# Side-chain replacements in a minibinder against an archaeal SCP2 domain-containing protein

Target, an archaeal SCP2 domain-containing protein: MKLAFGTQAWNEEYVKRLNSDPVMAEAGKGWGVGWNGDFIFQIDEVPVEKLQKAETMSEAELKQLAAKAGVSLEDAKKIQEEFKRVLKEYLKGKTIYAYVGLKDGKCTGMRLLKDPNEVQVGFKLIGPYDSWKKLAKAETDATKLVLTGKMKLQGDMSKIMRYIKATQQMGKVSSQVPTIFVDEYV

Starting minibinder: MRILTEEEYNRVMLLLFIYVFSGDEEKAREALEIADNAPESQREEYEEVAANKEKNKDKWFPR

Computed backbone of the complex, before any changes:
Amino acid sequence: MKLAFGTQAWNEEYVKRLNSDPVMAEAGKGWGVGWNGDFIFQIDEVPVEKLQKAETMSEAELKQLAAKAGVSLEDAKKIQEEFKRVLKEYLKGKTIYAYVGLKDGKCTGMRLLKDPNEVQVGFKLIGPYDSWKKLAKAETDATKLVLTGKMKLQGDMSKIMRYIKATQQMGKVSSQVPTIFVDEYV
Amino acid sequence: MRILTEEEYNRVMLLLFIYVFSGDEEKAREALEIADNAPESQREEYEEVAANKEKNKDKWFPR
Repeated sequence: MKLAFGTQAWNEEYVKRLNSDPVMAEAGKGWGVGWNGDFIFQIDEVPVEKLQKAETMSEAELKQLAAKAGVSLEDAKKIQEEFKRVLKEYLKGKTIYAYVGLKDGKCTGMRLLKDPNEVQVGFKLIGPYDSWKKLAKAETDATKLVLTGKMKLQGDMSKIMRYIKATQQMGKVSSQVPTIFVDEYV
Repeated sequence: MRILTEEEYNRVMLLLFIYVFSGDEEKAREALEIADNAPESQREEYEEVAANKEKNKDKWFPR
């Protein structure tokens, strides 16, 4: 079953896979033990106009999109409802924020934030939607995006340097989630 | 020529990360030595990564 990137359903499946991955458990061992290893993921330049179009599709249009995306009409309707909620409750301008709890090789949760000030984190990873999409597809990795200036990383760099392998494994796991990028179908 | 192993790739990424954020030029040279044996496509990725520290890019990834 395919899940839409940017929804809580996608986030929950990613967390489940990450916490079942023995490579991540080993590579992330020690992260956040005795200090705040949690992240805000900040997604800028969200393609709001395309997502709004998907939000207003008729059932006939959803049938065509579902066939093209390889999902059932029922799942396409669920995705449409999920994006209505995301755009209404979590979108700030063209930006969406997610909290990601990381500790000792496990993800303690991943959820969208109505306000980034709801949480206290040790790290932020910031970049445009298109960079996040490439990262989620494992077409690049977060280290390369930061090094090329396509994402910004805030936090204690000495901690990050010790966990490059864990960072890469997180991207690998994300590419294994059966995923729809709604903007590609509208 | 051979594809870098995952361990070799991770080391290149770590060395370039240290170079970019600390300015330690020896780390860039170490990364270049590892990448010297990589296939063209992998070297192009490392050249892209090094481009933001462009000043001496050609010293580490000669054309």

All structures and effects on binding were predicted computationally, and none was measured.

## Helix 1 and the helix 3–strand junction

Round 1 made the replacement F21Y in binder helix 1, and predicted binding was essentially unchanged. Both rings lay against target M157 and M161, suggesting that the added hydroxyl contributed little to this nonpolar contact. The starting design remained the parent, the best design so far and the basis for the next round.

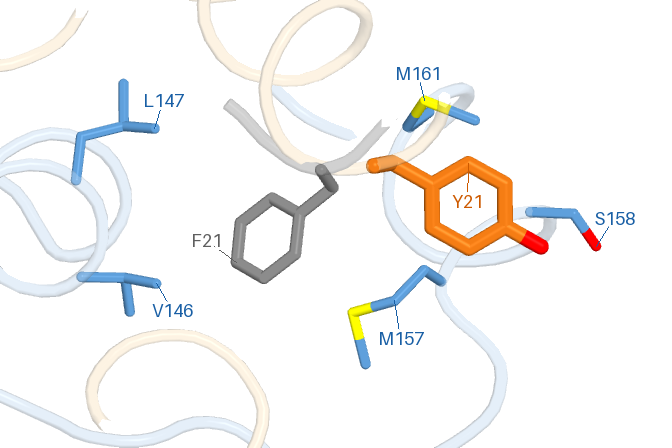
F21Y near target M157 and M161, with the old side chain in gray, the new one in orange and target residues in blue. Only one of the repeated predictions is pictured each time, with dashes for its possible hydrogen bonds; some don't hold up in repeat predictions, and the text doesn't count them.

In round 2, N10D in helix 1 reduced predicted binding. Binder N10 had formed a hydrogen bond with target Q168, whereas the variant could not be placed reliably. Aspartate adds a charge and lacks the donor group of asparagine, and either may have mattered. N10 was kept.

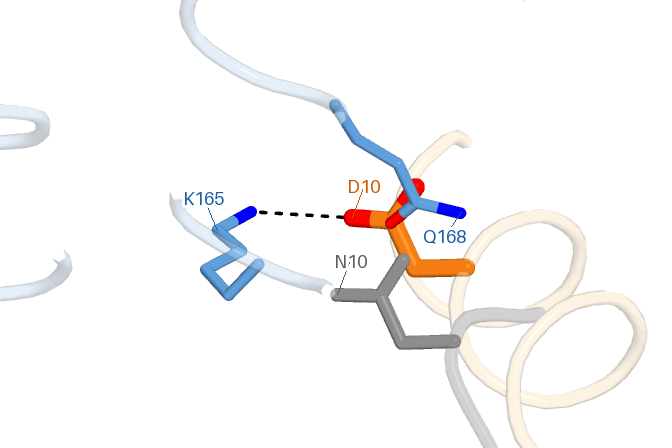
N10D beside target K165 and Q168.

Round 3 combined K59S, at the end of helix 3, with W60I in the adjoining strand, and predicted affinity rose. Neither old residue had touched the target consistently. S59 now met target V146 and formed a backbone hydrogen bond with L153, while I60 rested against the hydrophobic target residues V146 and M157. Elsewhere, binder F17 reached target L153, and binder N56 contacted target L147 and hydrogen-bonded to its backbone. Smaller side chains may have let this segment settle closer, although neither replacement could be credited alone. The variant became the parent.

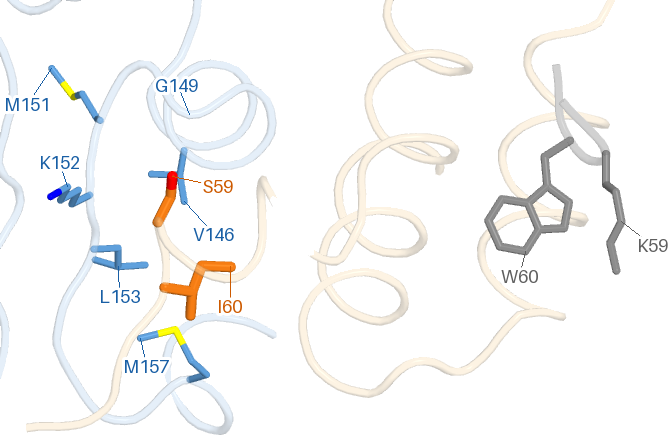
K59S and W60I near target V146, L153 and M157, with the old binder laid onto the new pose.

## Helix 1 and the strand

Round 4 repeated N10D on the new parent, and the variant underperformed in silico. Binder N10 now only grazed target I164, K165 and Q168, yet aspartate again left the binding mode uncertain. Loss of the earlier hydrogen bond was therefore unlikely to be the whole explanation, and the charge itself may have been unfavorable. The parent stood.

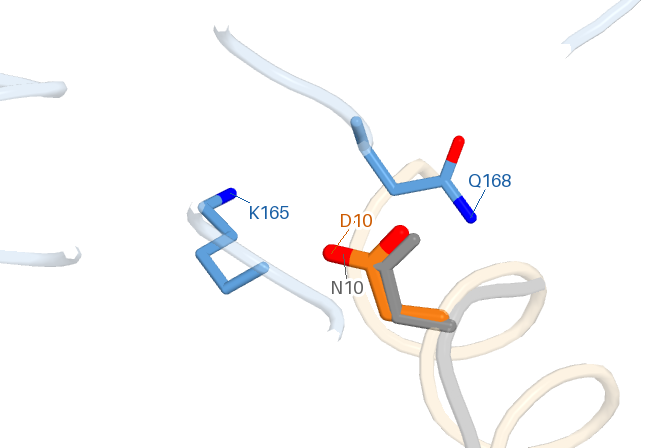
N10D in the round 3 design, with target K165 and Q168.

M13Q, in round 5, was predicted to impair binding severely. From helix 1, M13 had lain against target T143 and K144, but no dependable arrangement emerged with glutamine. Although similar in length, glutamine ends in a polar amide, which was probably costly to shield from water here. M13 was retained.

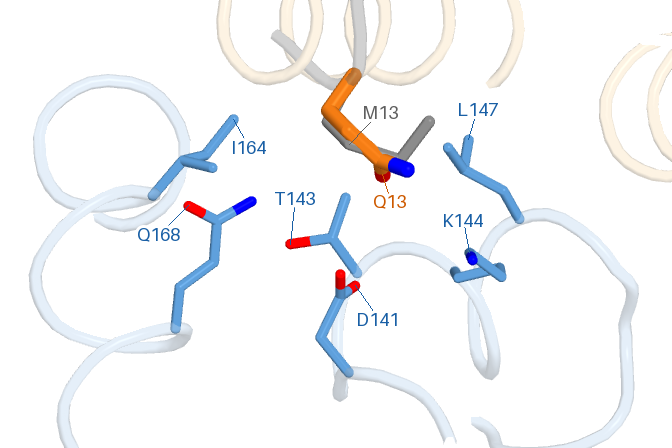
M13Q among target D141, T143, K144, L147, I164 and Q168.

Round 6 introduced I18L in helix 1, and predicted affinity fell sharply. Binder I18 had contacted target M161, while the position of the variant was unresolved. Because the two side chains are equally large and both hydrophobic, the result pointed to a preference for the shape of isoleucine, which branches nearer the backbone. The replacement was discarded.

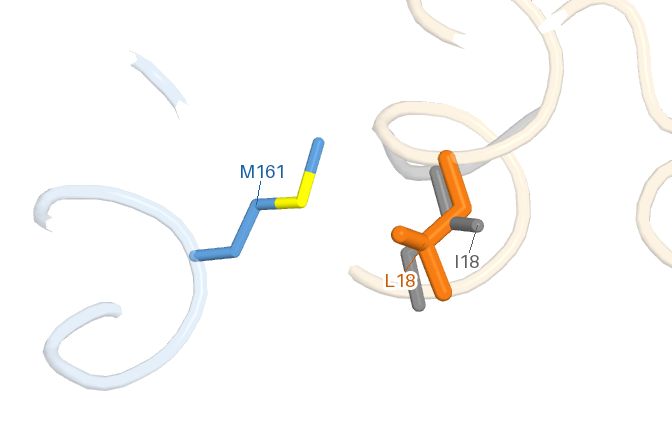
I18L next to target M161.

Round 7 paired L16D in helix 1 with P62H in the strand, and the variant came out far behind in the prediction. L16 had made only glancing contact with target L147, as had P62 with target G155, and the new contacts could not be assigned. A charge near a nonpolar surface or the loss of proline's rigidity could have been responsible, but the effects were not separated. Neither replacement was kept.

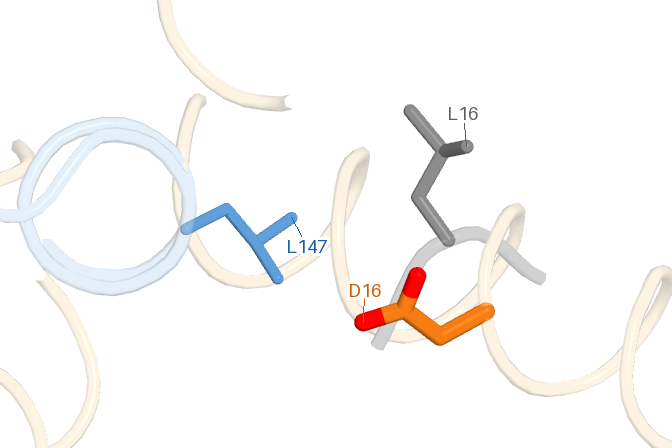
L16D near target L147, with the variant laid onto the parent's pose.

Round 8 returned to F21Y, and predicted binding was reduced. Binder F21 still lay against target M157 and M161, but this time the tyrosine variant had no well-defined placement. The contacts did not explain the difference from round 1. The hydroxyl had helped in neither background, and F21 stayed.

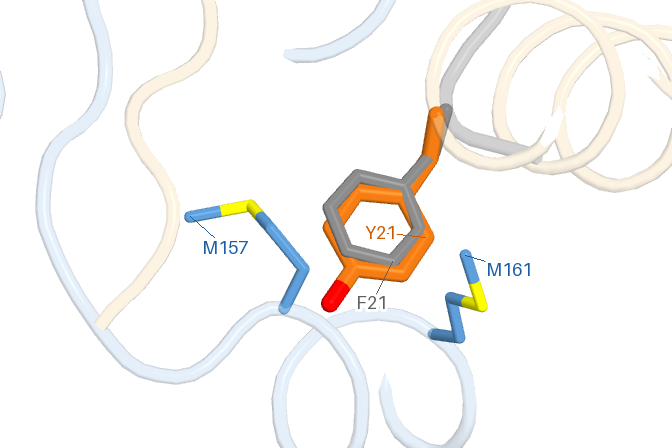
F21Y in the round 3 design, with target M157 and M161.

## Helices 2 and 3

In round 9, I34E in helix 2 and S59E in helix 3 together greatly reduced predicted binding. I34 had no persistent target contact, whereas S59 had touched target V146 and paired with the backbone of L153. The variant could not be positioned with confidence. Glutamate might have destabilized the binder's fold at 34 or fitted poorly against the target at 59, and the pair was dropped without either being isolated.

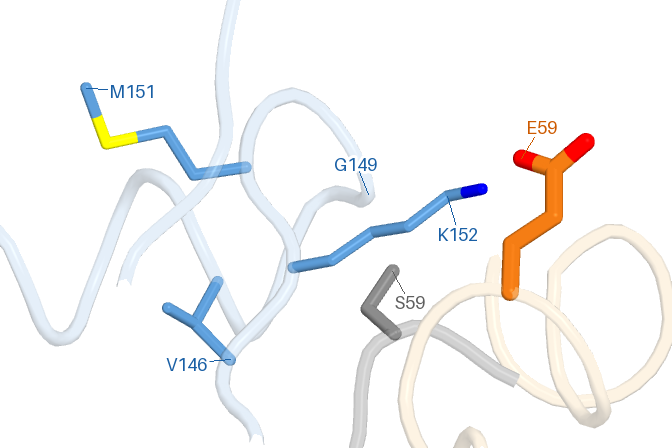
S59E beside target V146, G149, M151 and K152.

Round 10 tested E45D in helix 3, and predicted affinity fell. Binder E45 had rested against target K144 and formed a salt bridge with it, while the contacts of D45 were uncertain. Aspartate keeps the charge but is one methylene shorter, so reach appeared to matter. E45 was kept.

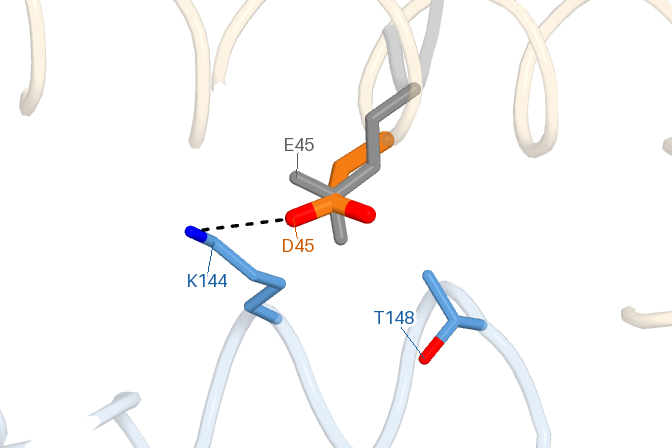
E45D with target K144 and T148.

With V49I in round 11, the design outperformed its parent in silico. In helix 3, V49 had contacted target L147, and I49 touched both L147 and T148, although binder N56 lost a contact with T148. The extra carbon probably extended the nonpolar packing while preserving the branched shape of valine. This variant became the parent.

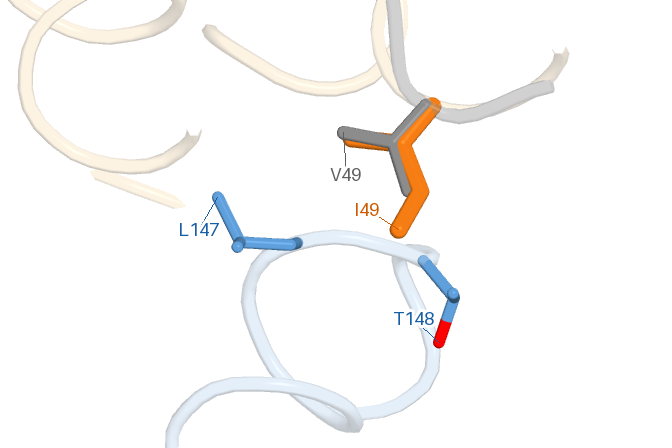
V49I against target L147 and T148.

## The strand and helix 3

The strand replacement I60V, in round 12, was predicted to impair binding. Binder I60 had spanned target V146 and M157, but valine reached only M157. The shorter side chain presumably left part of this hydrophobic surface uncovered, and I60 was retained.

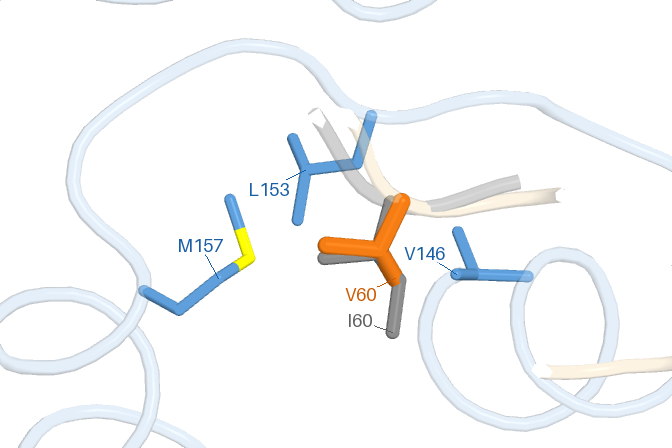
I60V near target V146, L153 and M157.

Round 13 placed F61E in the strand, and predicted binding was improved. Both residues made backbone hydrogen bonds with target L153 and G155. The phenyl ring had lain against target K152 and Q154, whereas glutamate kept the Q154 contact and added a hydrogen bond to it. A carboxylate seemed better suited than a ring to these polar neighbors, one of them positively charged. F61E was carried forward.

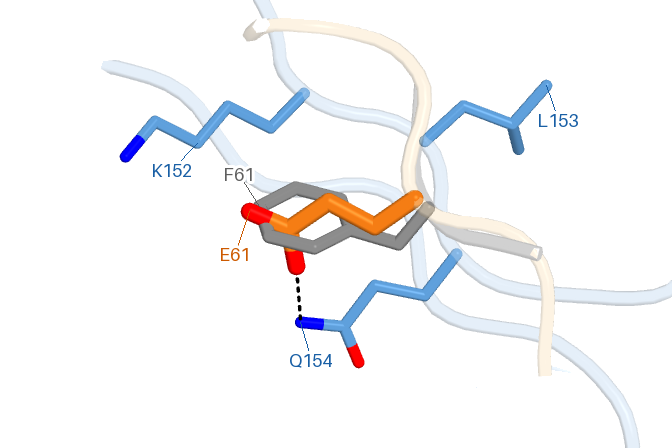
F61E alongside target K152, L153 and Q154.

Round 14 combined E45K in helix 3 with E61A in the strand, and predicted affinity dropped steeply. In the parent, E45 formed the salt bridge with target K144, and E61 hydrogen-bonded to target Q154. The variant gave no trustworthy complex. Lysine would be expected to repel K144, and alanine has no polar side chain, but this round could not apportion the loss. Both glutamates stayed.

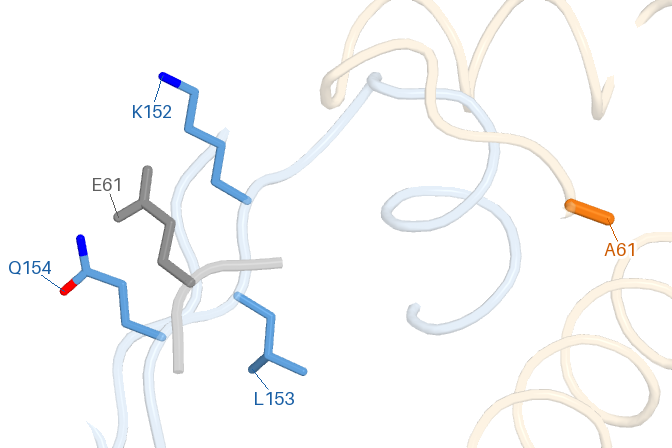
E61A near target K152, L153 and Q154, with the variant laid onto the parent's pose.

In round 15, the helix 3 replacement I49T underperformed by a wide margin in silico. Binder I49 had covered target L147 and T148, and the placement of the threonine variant was unclear. Threonine branches like valine and isoleucine but carries a hydroxyl, so the series suggested that this position needed nonpolar bulk. The parent was unchanged.

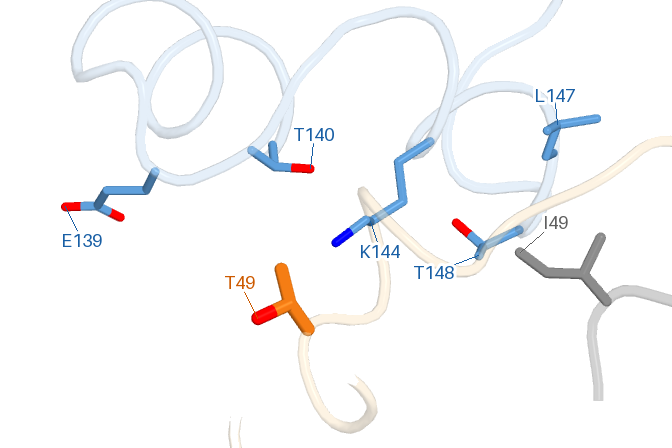
I49T near target K144, L147 and T148, with the variant superposed on the parent's pose.

## Helices 1 and 3

Round 16 applied I18L to the current parent, and predicted binding was strongly reduced. This time leucine was modelled in contact with target M161, just as isoleucine had been, so the contacts did not account for the loss. Agreement with round 6 nevertheless supported a preference for isoleucine, which was kept.

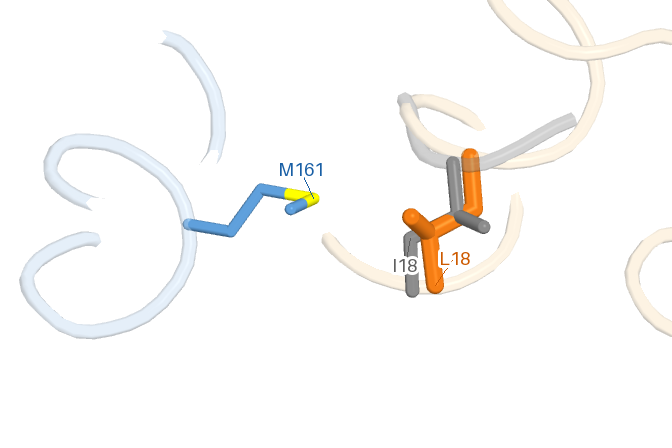
I18L in the round 13 design, beside target M161.

Round 17 examined E45K alone, and it came out far behind the parent in the prediction. The replacement removed the acidic partner of target K144, and no reliable binding mode was found, consistent with repulsion between the lysines. E45K thus sufficed for a large loss like that in round 14, leaving the effect of E61A unknown. E45 remained.

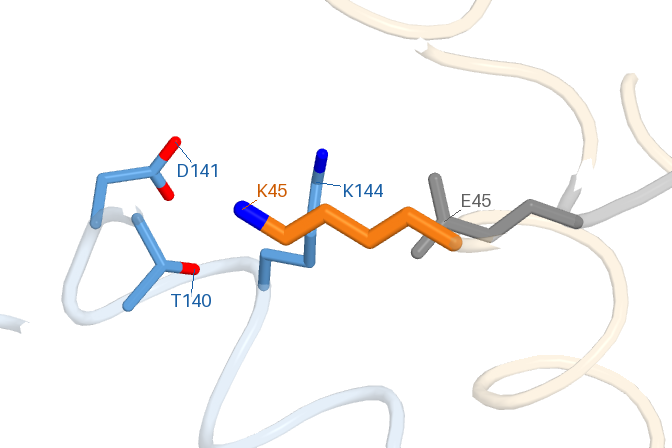
E45K near target T140, D141 and K144, with the variant laid onto the parent's pose.

## The C-terminal loop

In round 18, R63W at the binder's C terminus was predicted to improve binding. Arginine had touched target G122 and hydrogen-bonded to the backbones of V121 and G122. Tryptophan gave up those bonds, kept the backbone pairing with target G155, and spread across target V121, G122, F123, K124, Q154 and G155. Packing by the broad indole ring apparently outweighed the lost polar interactions, and the replacement was adopted.

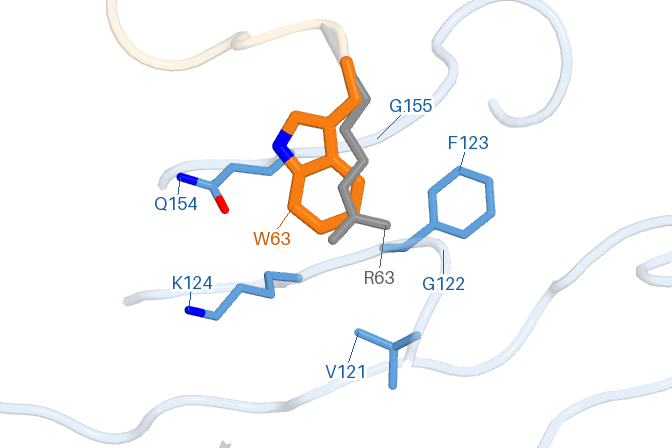
R63W with target V121, G122, F123, K124, Q154 and G155.

## The complete interface

The best design carried V49I, K59S, W60I, F61E and R63W, and it far outperformed the starting design in silico, with a confidently modelled interface.

Final minibinder: MRILTEEEYNRVMLLLFIYVFSGDEEKAREALEIADNAPESQREEYEEIAANKEKNKDSIEPW

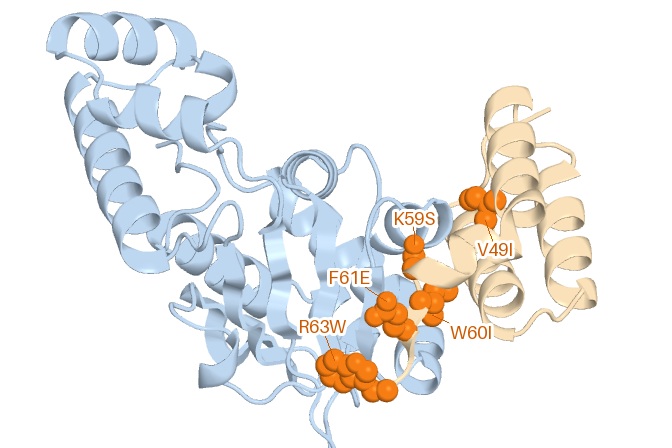
The whole final complex, with the target in pale blue, the binder in pale orange and side chains that differ from the start as orange spheres.

The predictions favored a nonpolar face on binder helix 1, with M13 against target T143 and K144, and with L14, F17, I18, V20 and F21 covering the target surface around L147, M157 and M161. Of these, L14, F17 and V20 were never varied. On helix 3, the preferred residues were glutamate at 45, long enough to pair with target K144, and isoleucine at 49, over target L147 and T148.

The favored C-terminal segment paired its backbone with target L153 and G155. It had a small serine at 59 (introduced only together with I60), isoleucine at 60 across target V146 and M157, and a broad aromatic ring at 63. Glutamate at 61 hydrogen-bonded to target Q154 and, in the final model, formed a salt bridge with target K152.

The predictions argued against aspartate at binder position 10, polar replacements at 13 and 49, a shorter or positive side chain at 45, and valine at 60. Even conservative changes on helix 1 called for caution, since tyrosine at 21 was neutral at best and leucine at 18 was strongly disfavored in both backgrounds.